Client: The target is the macro domain of replicase polyprotein 1a from human coronavirus 229E.

Target sequence: KEKLNAFLVHDNVAFYQGDVDTVVNGVDFDFIVNAANENLAHGGGLAKALDVYTKGKLQRLSKEHIGLAGKVKVGTGVMVECDSLRIFNVVGPRKGKHERDLLIKAYNTINNEQGTPLTPILSCGIFGIKLETSLEVLLDVCNTKEVKVFVYTDTEVCKVKDFVSGLV

Starting binder sequence: DDEFVYLSYEVINPDGTISRYSAQPDPDMLQDERYLRIFGLSSGSREIRLPDGRTVIVYRRRR

Backbone model:
């Protein structure tokens, strides 16, 4: 198993670049965070990529949870075990009036879960929140344990580097 | 929060396969009848047999 190197380390947070296959196989972690919606419908973006990686098991088990427990509220999460891969479905907010408060809630949900997370930057894709806004909240909230963050595109890598370089 | 409650549960299918989940209870969901039927706020663990033959084992624990 070839280990992936972090492209940036800031305090307790290490940043990695890769798709799902690359980060799941190249990074040591206790659980990976899925950027989920309230229905756990993993039809696009990271959620779809994770479901494909699990060969459909993530969506199947997520649907079972929804059937038993109903929708997952924004800011909360559901841990699902897909064989040896623990996937923490966390629902970040969409762009809106309460986005910062709900981001704080979601990142607290991740920070409070036992173990080292491997997490995307929540809500910065199709949910419409700026990467820098979400990352700022991540860094404020997830400061009591080791946290690993992954991004995919070179543009995202540049945004992360630029944001972190501007911190005092 | 010292009072963080964490629900873990397992679903045992008729063929013996097991699915495992864990979730924080949402205070707003505590008024939902379906949620309470399965995940009630009692202490300890409980076992619930579903009509379709599945068995749900629910655990309550602190964070």
């Amino acid at each position: 198993k070839e280990k992936l190197n972090a492209f940036l380390v800031h305090d307790n947070v290490a940043f990695y670049q890769g798709d799902v296959d690359t980060v799941v196989n190249g990074v040591d972690f206790d659980f990976i965070v899925n950027a989920a919606n309230e229905n756990l419908a993993h039809g696009g973006g990271l959620a779809k990529a994770l479901d494909v990686y699990t060969k459909g098991k993530l969506q199947r088990l997520s649907k079972e949870h929804i059937g038993l427990a109903g929708k997952v509220k924004v800011g909360t999460g559901v841990m699902v075990e897909c064989d040896s891969l623990r996937i923490f479905n966390v629902v970040g907010p969409r762009k809106g009036k309460h986005e910062r408060d709900l981001l704080i809630k979601a990142y607290n949900t991740i920070n409070n879960e036992q173990g080292t997370p491997l997490t995307p930057i929540l809500s910065c894709g199709i949910f419409g929140i700026k990467l820098e806004t979400s990352l700022e909240v991540l860094l404020d909230v997830c400061n009591t344990k080791e946290v690993k963050v992954f991004v995919y595109t070179d543009t995202e890598v540049c945004k992360v580097k630029d944001f972190v370089s501007g911190l005092v | 929060d010292d009072e963080f409650v964490y629900l873990s549960y397992e679903v045992i299918n008729p063929d013996g396969t097991i699915s495992r989940y864990s979730a924080q209870p949402d205070p707003d969901m505590l008024q939902d009848e379906r949620y309470l039927r399965i995940f009630g706020l009692s202490s300890g663990s409980r076992e619930i047999r579903l009509p379709d033959g599945r068995t749900v084992i629910v655990y309550r624990r602190r964070r």

Consultant: All structures and binding changes here are a computational model's predictions, not measurements.

Client: The first trial changes the binder's Arg20 to Lys and Asp28 to Asn. What happens?

Consultant: It scores about level with the starting design, which stays. The mutations keep a positive charge on strand 2 and remove a negative one from helix 1. Neither design has a reliable placement on the target, so there are no contacts to compare.

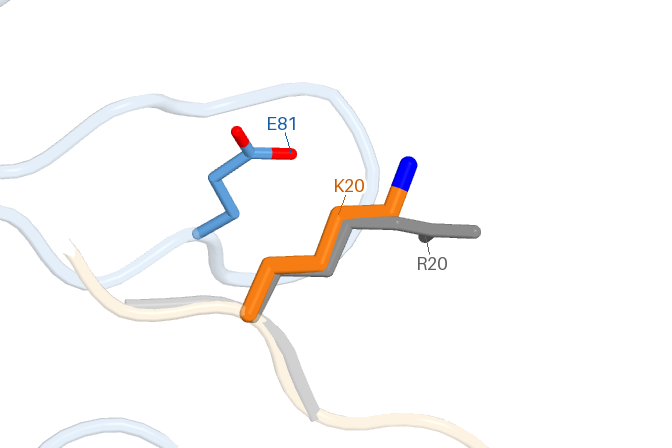
Binder Arg20 to Lys near target Glu81, with the old side chain gray, the new one orange and the target's residues blue. Dashes in these pictures mark polar contacts in a single prediction; some don't hold up in repeat predictions, and the text doesn't count them.

Client: What about Ser22 to Leu, on strand 2?

Consultant: That scores below the starting design and is dropped. A small polar side chain becomes larger and hydrophobic, but with both binding arrangements uncertain, contacts cannot explain the result.

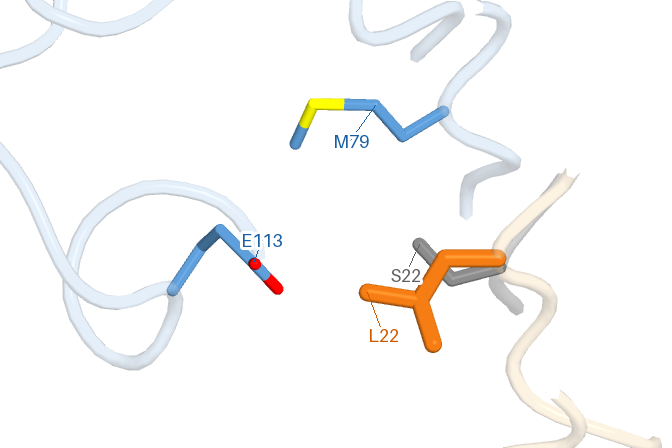
Binder Ser22 to Leu, with target Met79 and Glu113.

Client: And Arg37 to Ser with Ser45 to Glu?

Consultant: Predicted binding is essentially unchanged, so the starting design stays. These mutations, in helix 2 and a loop, make the binder more negative, and it still has no dependable position on the target.

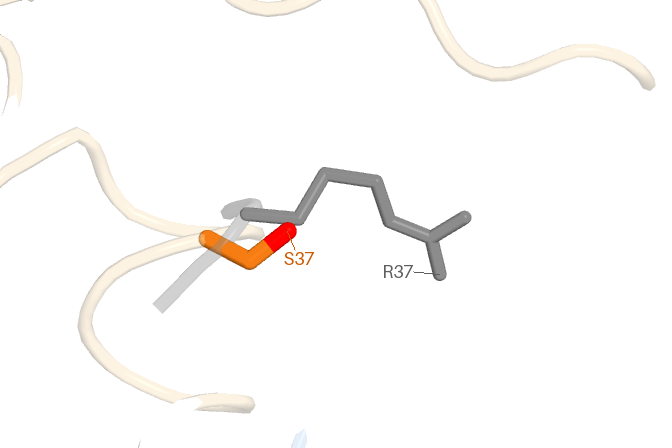
Binder Arg37 to Ser, with no target residue close enough to draw.

Client: How does Ser22 to His with Ala23 to Ile fare?

Consultant: The pair is predicted to strengthen binding greatly and gives the best design so far. The binder now docks convincingly through strand 2. Its His22 forms a backbone-to-backbone hydrogen bond with target Met79, rests against that residue and hydrogen-bonds to target Glu113. Binder Ile23 packs against target Val78.

A polar partner for the glutamate and a larger hydrophobic neighbor for the valine plausibly help the two proteins pair strands, though this trial cannot divide the credit.

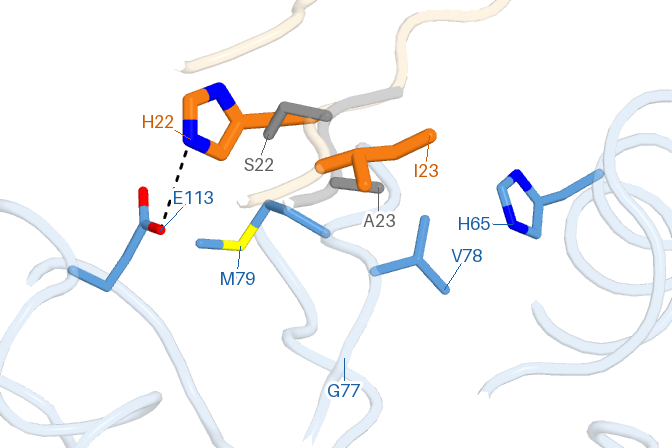
Binder Ser22 to His and Ala23 to Ile, with target residues including Val78, Met79 and Glu113.

Client: Building on that design, what does Gln24 to His do?

Consultant: It is predicted to weaken binding, so Gln24 stays. In the binder loop after strand 2, glutamine hydrogen-bonds to the target's Glu113 and Thr109 backbone. Histidine keeps the Glu113 bond and lies against target Asn112 and Glu113, but loses the Thr109 bond. Binder Phe4 and Tyr6 also lose contacts with Asn112. Despite gains elsewhere, the ring may fit this corner less well than a flexible side chain.

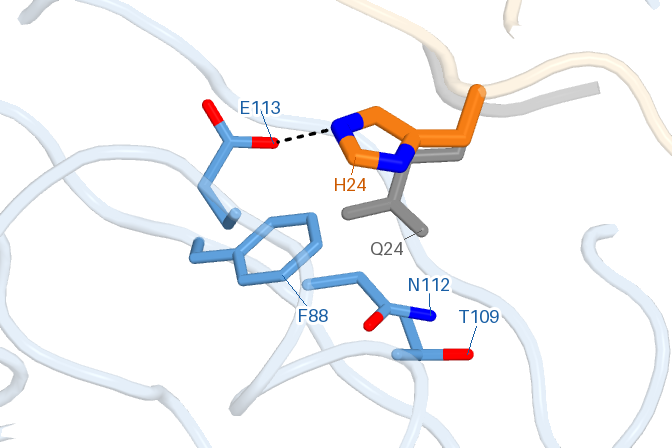
Binder Gln24 to His, with target Phe88, Thr109, Asn112 and Glu113.

Client: What about Tyr9 to Leu, on strand 1?

Consultant: This is predicted to destabilize the complex severely and is discarded. Binder Tyr9 hydrogen-bonds to His65 and packs against Leu68, both on a target helix. With leucine, the binder no longer docks reliably. Leucine is shorter and has no hydroxyl, which suggests that hydrophobicity alone is insufficient here.

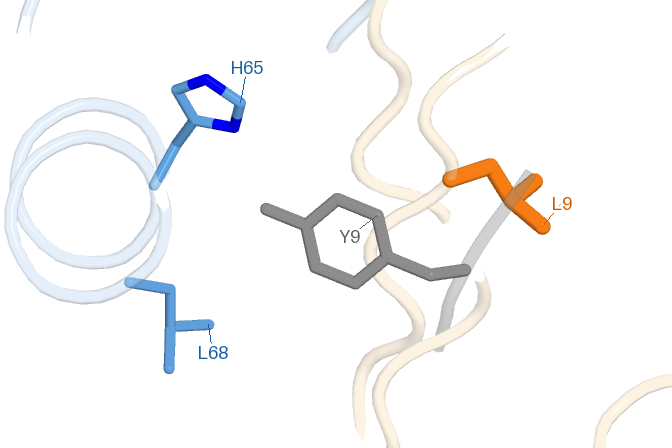
Binder Tyr9 to Leu, with target His65 and Leu68.

Client: And His22 to Leu together with Arg34 to Phe?

Consultant: The pair scores far below the best design so far, and neither is kept. Binder His22 hydrogen-bonds to target Glu113, while Arg34, on binder helix 2, bonds to the target's Ile66 backbone and lies along its Leu68 and Ala69. Neither new side chain can make those hydrogen bonds, and the binder's placement becomes uncertain. Either mutation, or both, could be responsible.

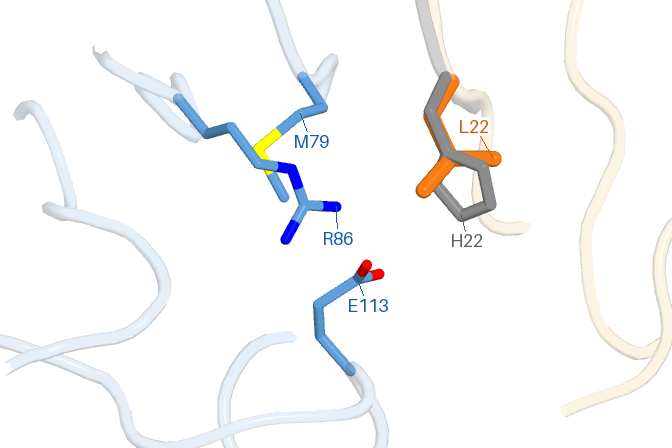
Binder His22 to Leu, with target Met79, Arg86 and Glu113.

Client: What does His22 to Leu do alone?

Consultant: It is predicted to diminish binding, so His22 stays. Leucine preserves the backbone bond and packing with target Met79, but binder positions 22 and 24 both lose their hydrogen bonds to target Glu113, a likely cost. The milder decline suggests that Arg34 to Phe adds to the damage in the previous trial.

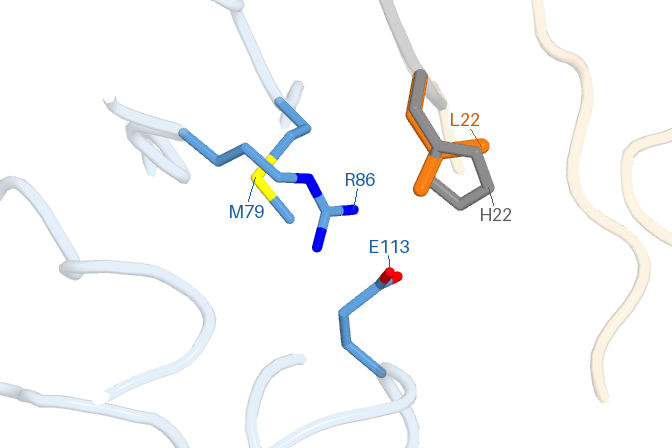
Binder His22 to Leu beside target Met79, Arg86 and Glu113.

Client: How about His22 to Lys with Arg37 to Ser?

Consultant: That scores about the same as the best design so far and is not adopted. Lysine keeps the contacts with target Met79 and forms a salt bridge with target Glu113, although the target's nearby Arg86 may offset this by repelling it. Binder position 37 has no lasting target contact either way.

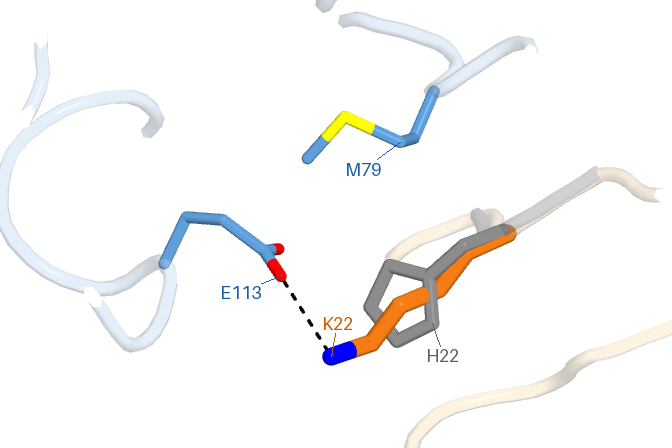
Binder His22 to Lys, with target Met79 and Glu113.

Client: What comes of Asn13 to His, on strand 1?

Consultant: It is predicted to boost binding and is carried forward. Asparagine only grazes target Glu64, whereas histidine packs against it and forms a hydrogen bond. Binder Ser19 gains a bond to the same glutamate. The larger polar ring probably spans the gap to the target helix more easily.

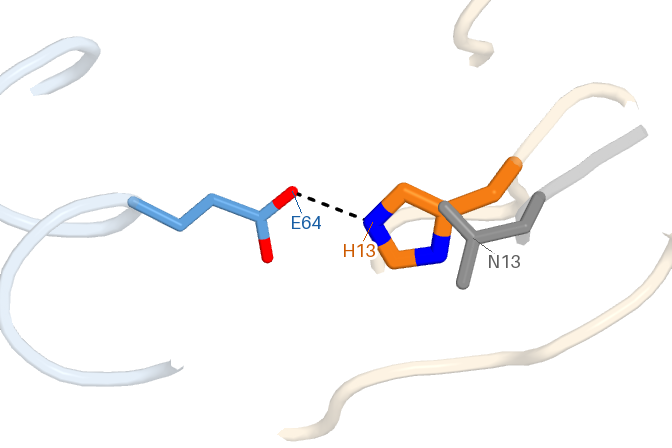
Binder Asn13 to His, with target Glu64.

Client: And Gln24 to Glu?

Consultant: This scores slightly below the best design so far, so glutamine stays. Glutamate still hydrogen-bonds to target Thr109 but loses the bond to target Glu113. That fits the chemistry: an amide can donate a hydrogen bond to a carboxylate, while another charged carboxylate cannot.

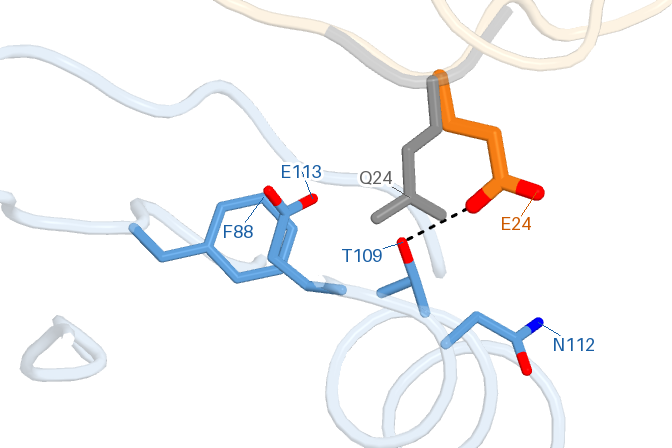
Binder Gln24 to Glu, with target Phe88, Thr109, Asn112 and Glu113.

Client: What happens with Met29 to Gln, in helix 1?

Consultant: It is predicted to stabilize the complex greatly and joins the best design so far. Neither side chain touches the target consistently, so direct contacts do not explain this. Elsewhere, binder His22 gains packing with target Glu81, binder Ile38 meets target Leu68, and binder Arg61 forms a salt bridge with target Glu113, while binder Ser19 loses its bond to target Glu64. The binder may settle differently, but that is an inference.

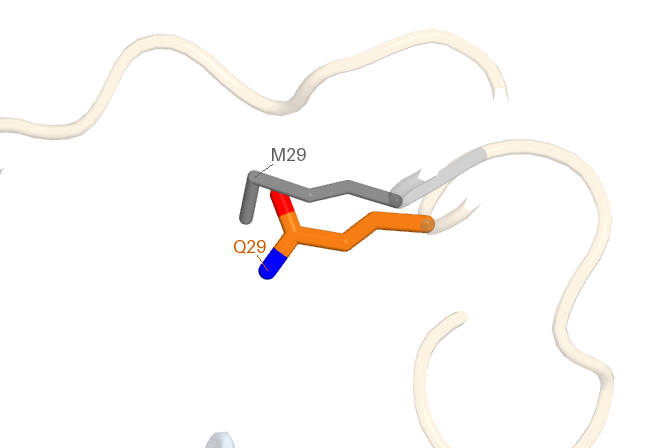
Binder Met29 to Gln, with no target residue near enough to show.

Client: How does Tyr21 to Asn, on strand 2, fare?

Consultant: It is predicted to weaken binding sharply, and Tyr21 stays. The tyrosine nestles among the target's Leu61, Glu64, His65 and Val80, hydrogen-bonding to Glu64 and the Leu61 backbone. Asparagine retains only the Val80 contact, and binder Ile38 and Phe39 lose touch with target Leu68. The large ring appears to bridge the target's helix and strand in a way a short amide cannot.

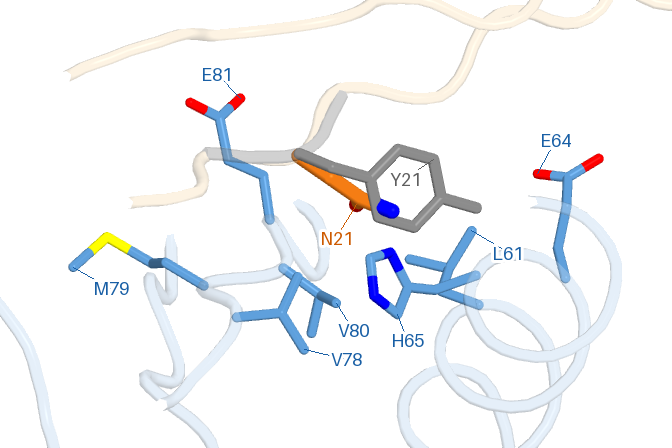
Binder Tyr21 to Asn, with target residues including Leu61, Glu64, His65 and Val80.

Client: And Tyr35 to Phe, in helix 2?

Consultant: Predicted binding holds about steady, and the mutation is not kept. Both rings sit against target Ala69, so the hydroxyl seems dispensable at this position.

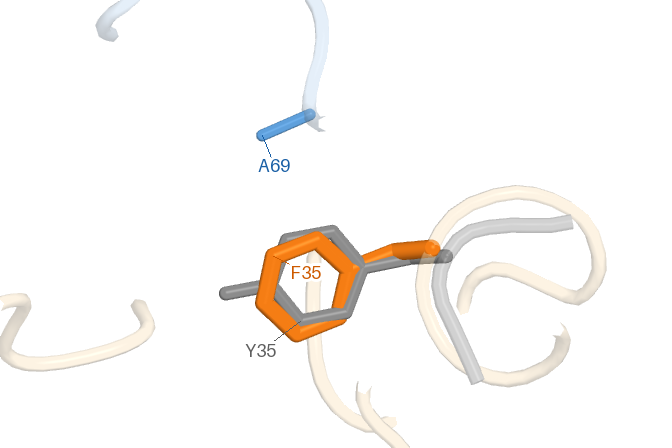
Binder Tyr35 to Phe, with target Ala69.

Client: What about His13 to Asn with His22 to Ser?

Consultant: Restoring these starting residues is predicted to diminish binding, so both histidines stay. Binder Asn13 merely brushes target Glu64. Binder Ser22 keeps the backbone bond and packing with target Met79, but loses the packing and hydrogen bond that His22 now makes with target Glu81. Both shorter side chains seem to fall short of their acidic partners, though their separate costs are unknown.

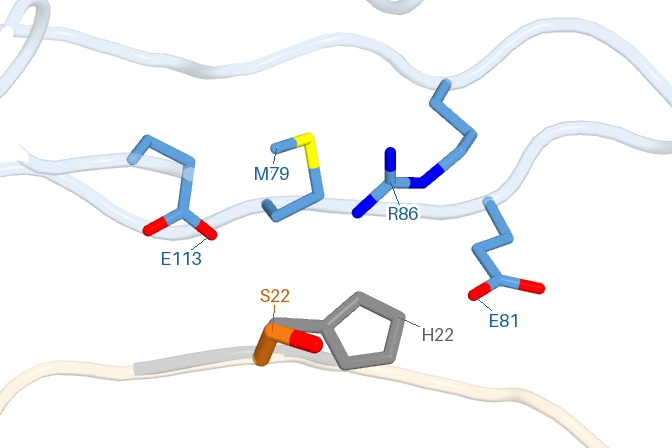
Binder His22 to Ser, with target Met79, Glu81, Arg86 and Glu113.

Client: How do Phe4 to Pro and His22 to Ile do together?

Consultant: They score slightly below the best design so far and are dropped. Isoleucine keeps the contacts with target Met79 but gives up those with target Glu81. Proline, in a binder loop, loses a faint contact with target Asn112. Other contacts shift too, including the loss of binder Asp26's salt bridge to target Lys73, so no single cause stands out.

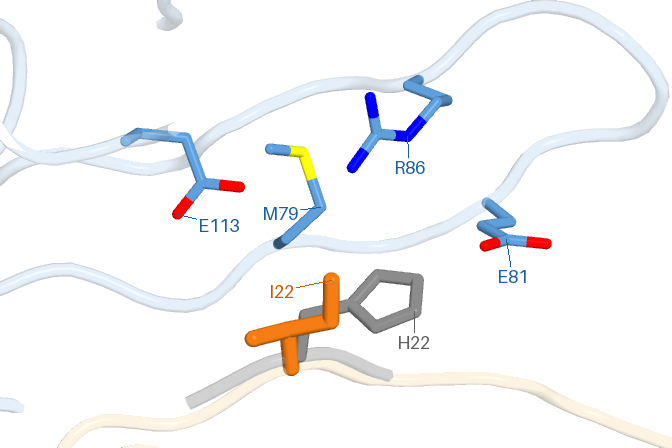
Binder His22 to Ile, with target Met79, Glu81, Arg86 and Glu113.

Client: And Arg20 to Thr with Gln24 to Arg?

Consultant: The pair is predicted to boost binding slightly and is kept. Binder Thr20 preserves the arginine's backbone bond and packing with target Glu81. Binder position 24 trades a hydrogen bond to target Glu113 for one to target Thr109, and binder Ser19 regains its bond to target Glu64. The small gain cannot be assigned to either mutation alone.

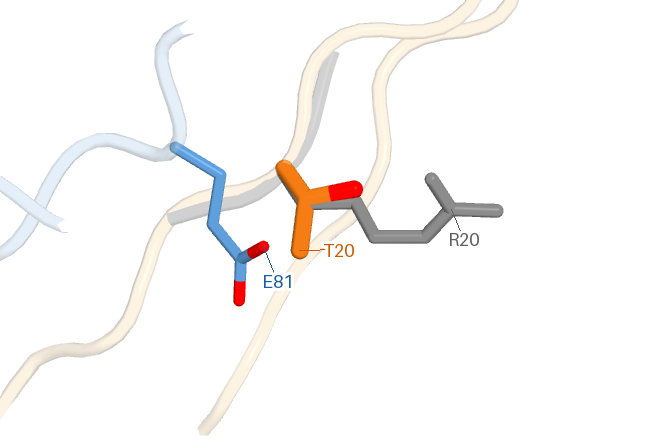
Binder Arg20 to Thr, with target Glu81.

Client: Which design is best overall?

Consultant: That one, which scores far above the start and has a confidently predicted interface. It carries Asn13 to His, Arg20 to Thr, Ser22 to His, Ala23 to Ile, Gln24 to Arg and Met29 to Gln.

Final binder sequence: DDEFVYLSYEVIHPDGTISTYHIRPDPDQLQDERYLRIFGLSSGSREIRLPDGRTVIVYRRRR

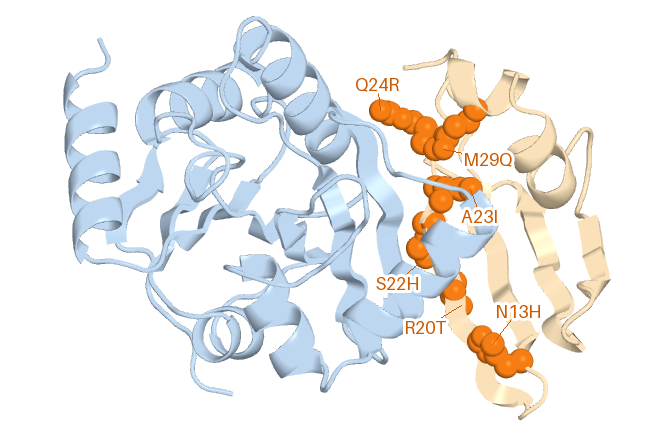
The whole final complex, with the target pale blue, the binder pale orange and side chains that differ from the start as orange spheres.

Client: So what does this target want from a binder?

Consultant: The predictions favor a strand whose backbone, at binder positions 20 and 22, pairs with target Glu81 and Met79. Position 20 accepts threonine or arginine. Position 22 suits histidine, or apparently lysine, polar and long enough to reach a target glutamate. Beside it, hydrophobic Ile23 covers target Val78, and position 24 seems to prefer a flexible hydrogen-bond donor such as glutamine or arginine.

Against the target helix, they favor tyrosines at binder positions 9 and 21, which combine packing with hydrogen bonds, and histidine at 13 to reach target Glu64. Binder helix 2 covers target Leu68 and Ala69 with Ile38, Phe39 and either tyrosine or phenylalanine at 35. Glutamine is favored at binder position 29, probably for indirect reasons.

Above all, the predictions argue against trading binder Tyr9 or Tyr21 for smaller side chains. They also disfavor leucine at 22, histidine or, mildly, glutamate at 24, and probably phenylalanine in place of Arg34.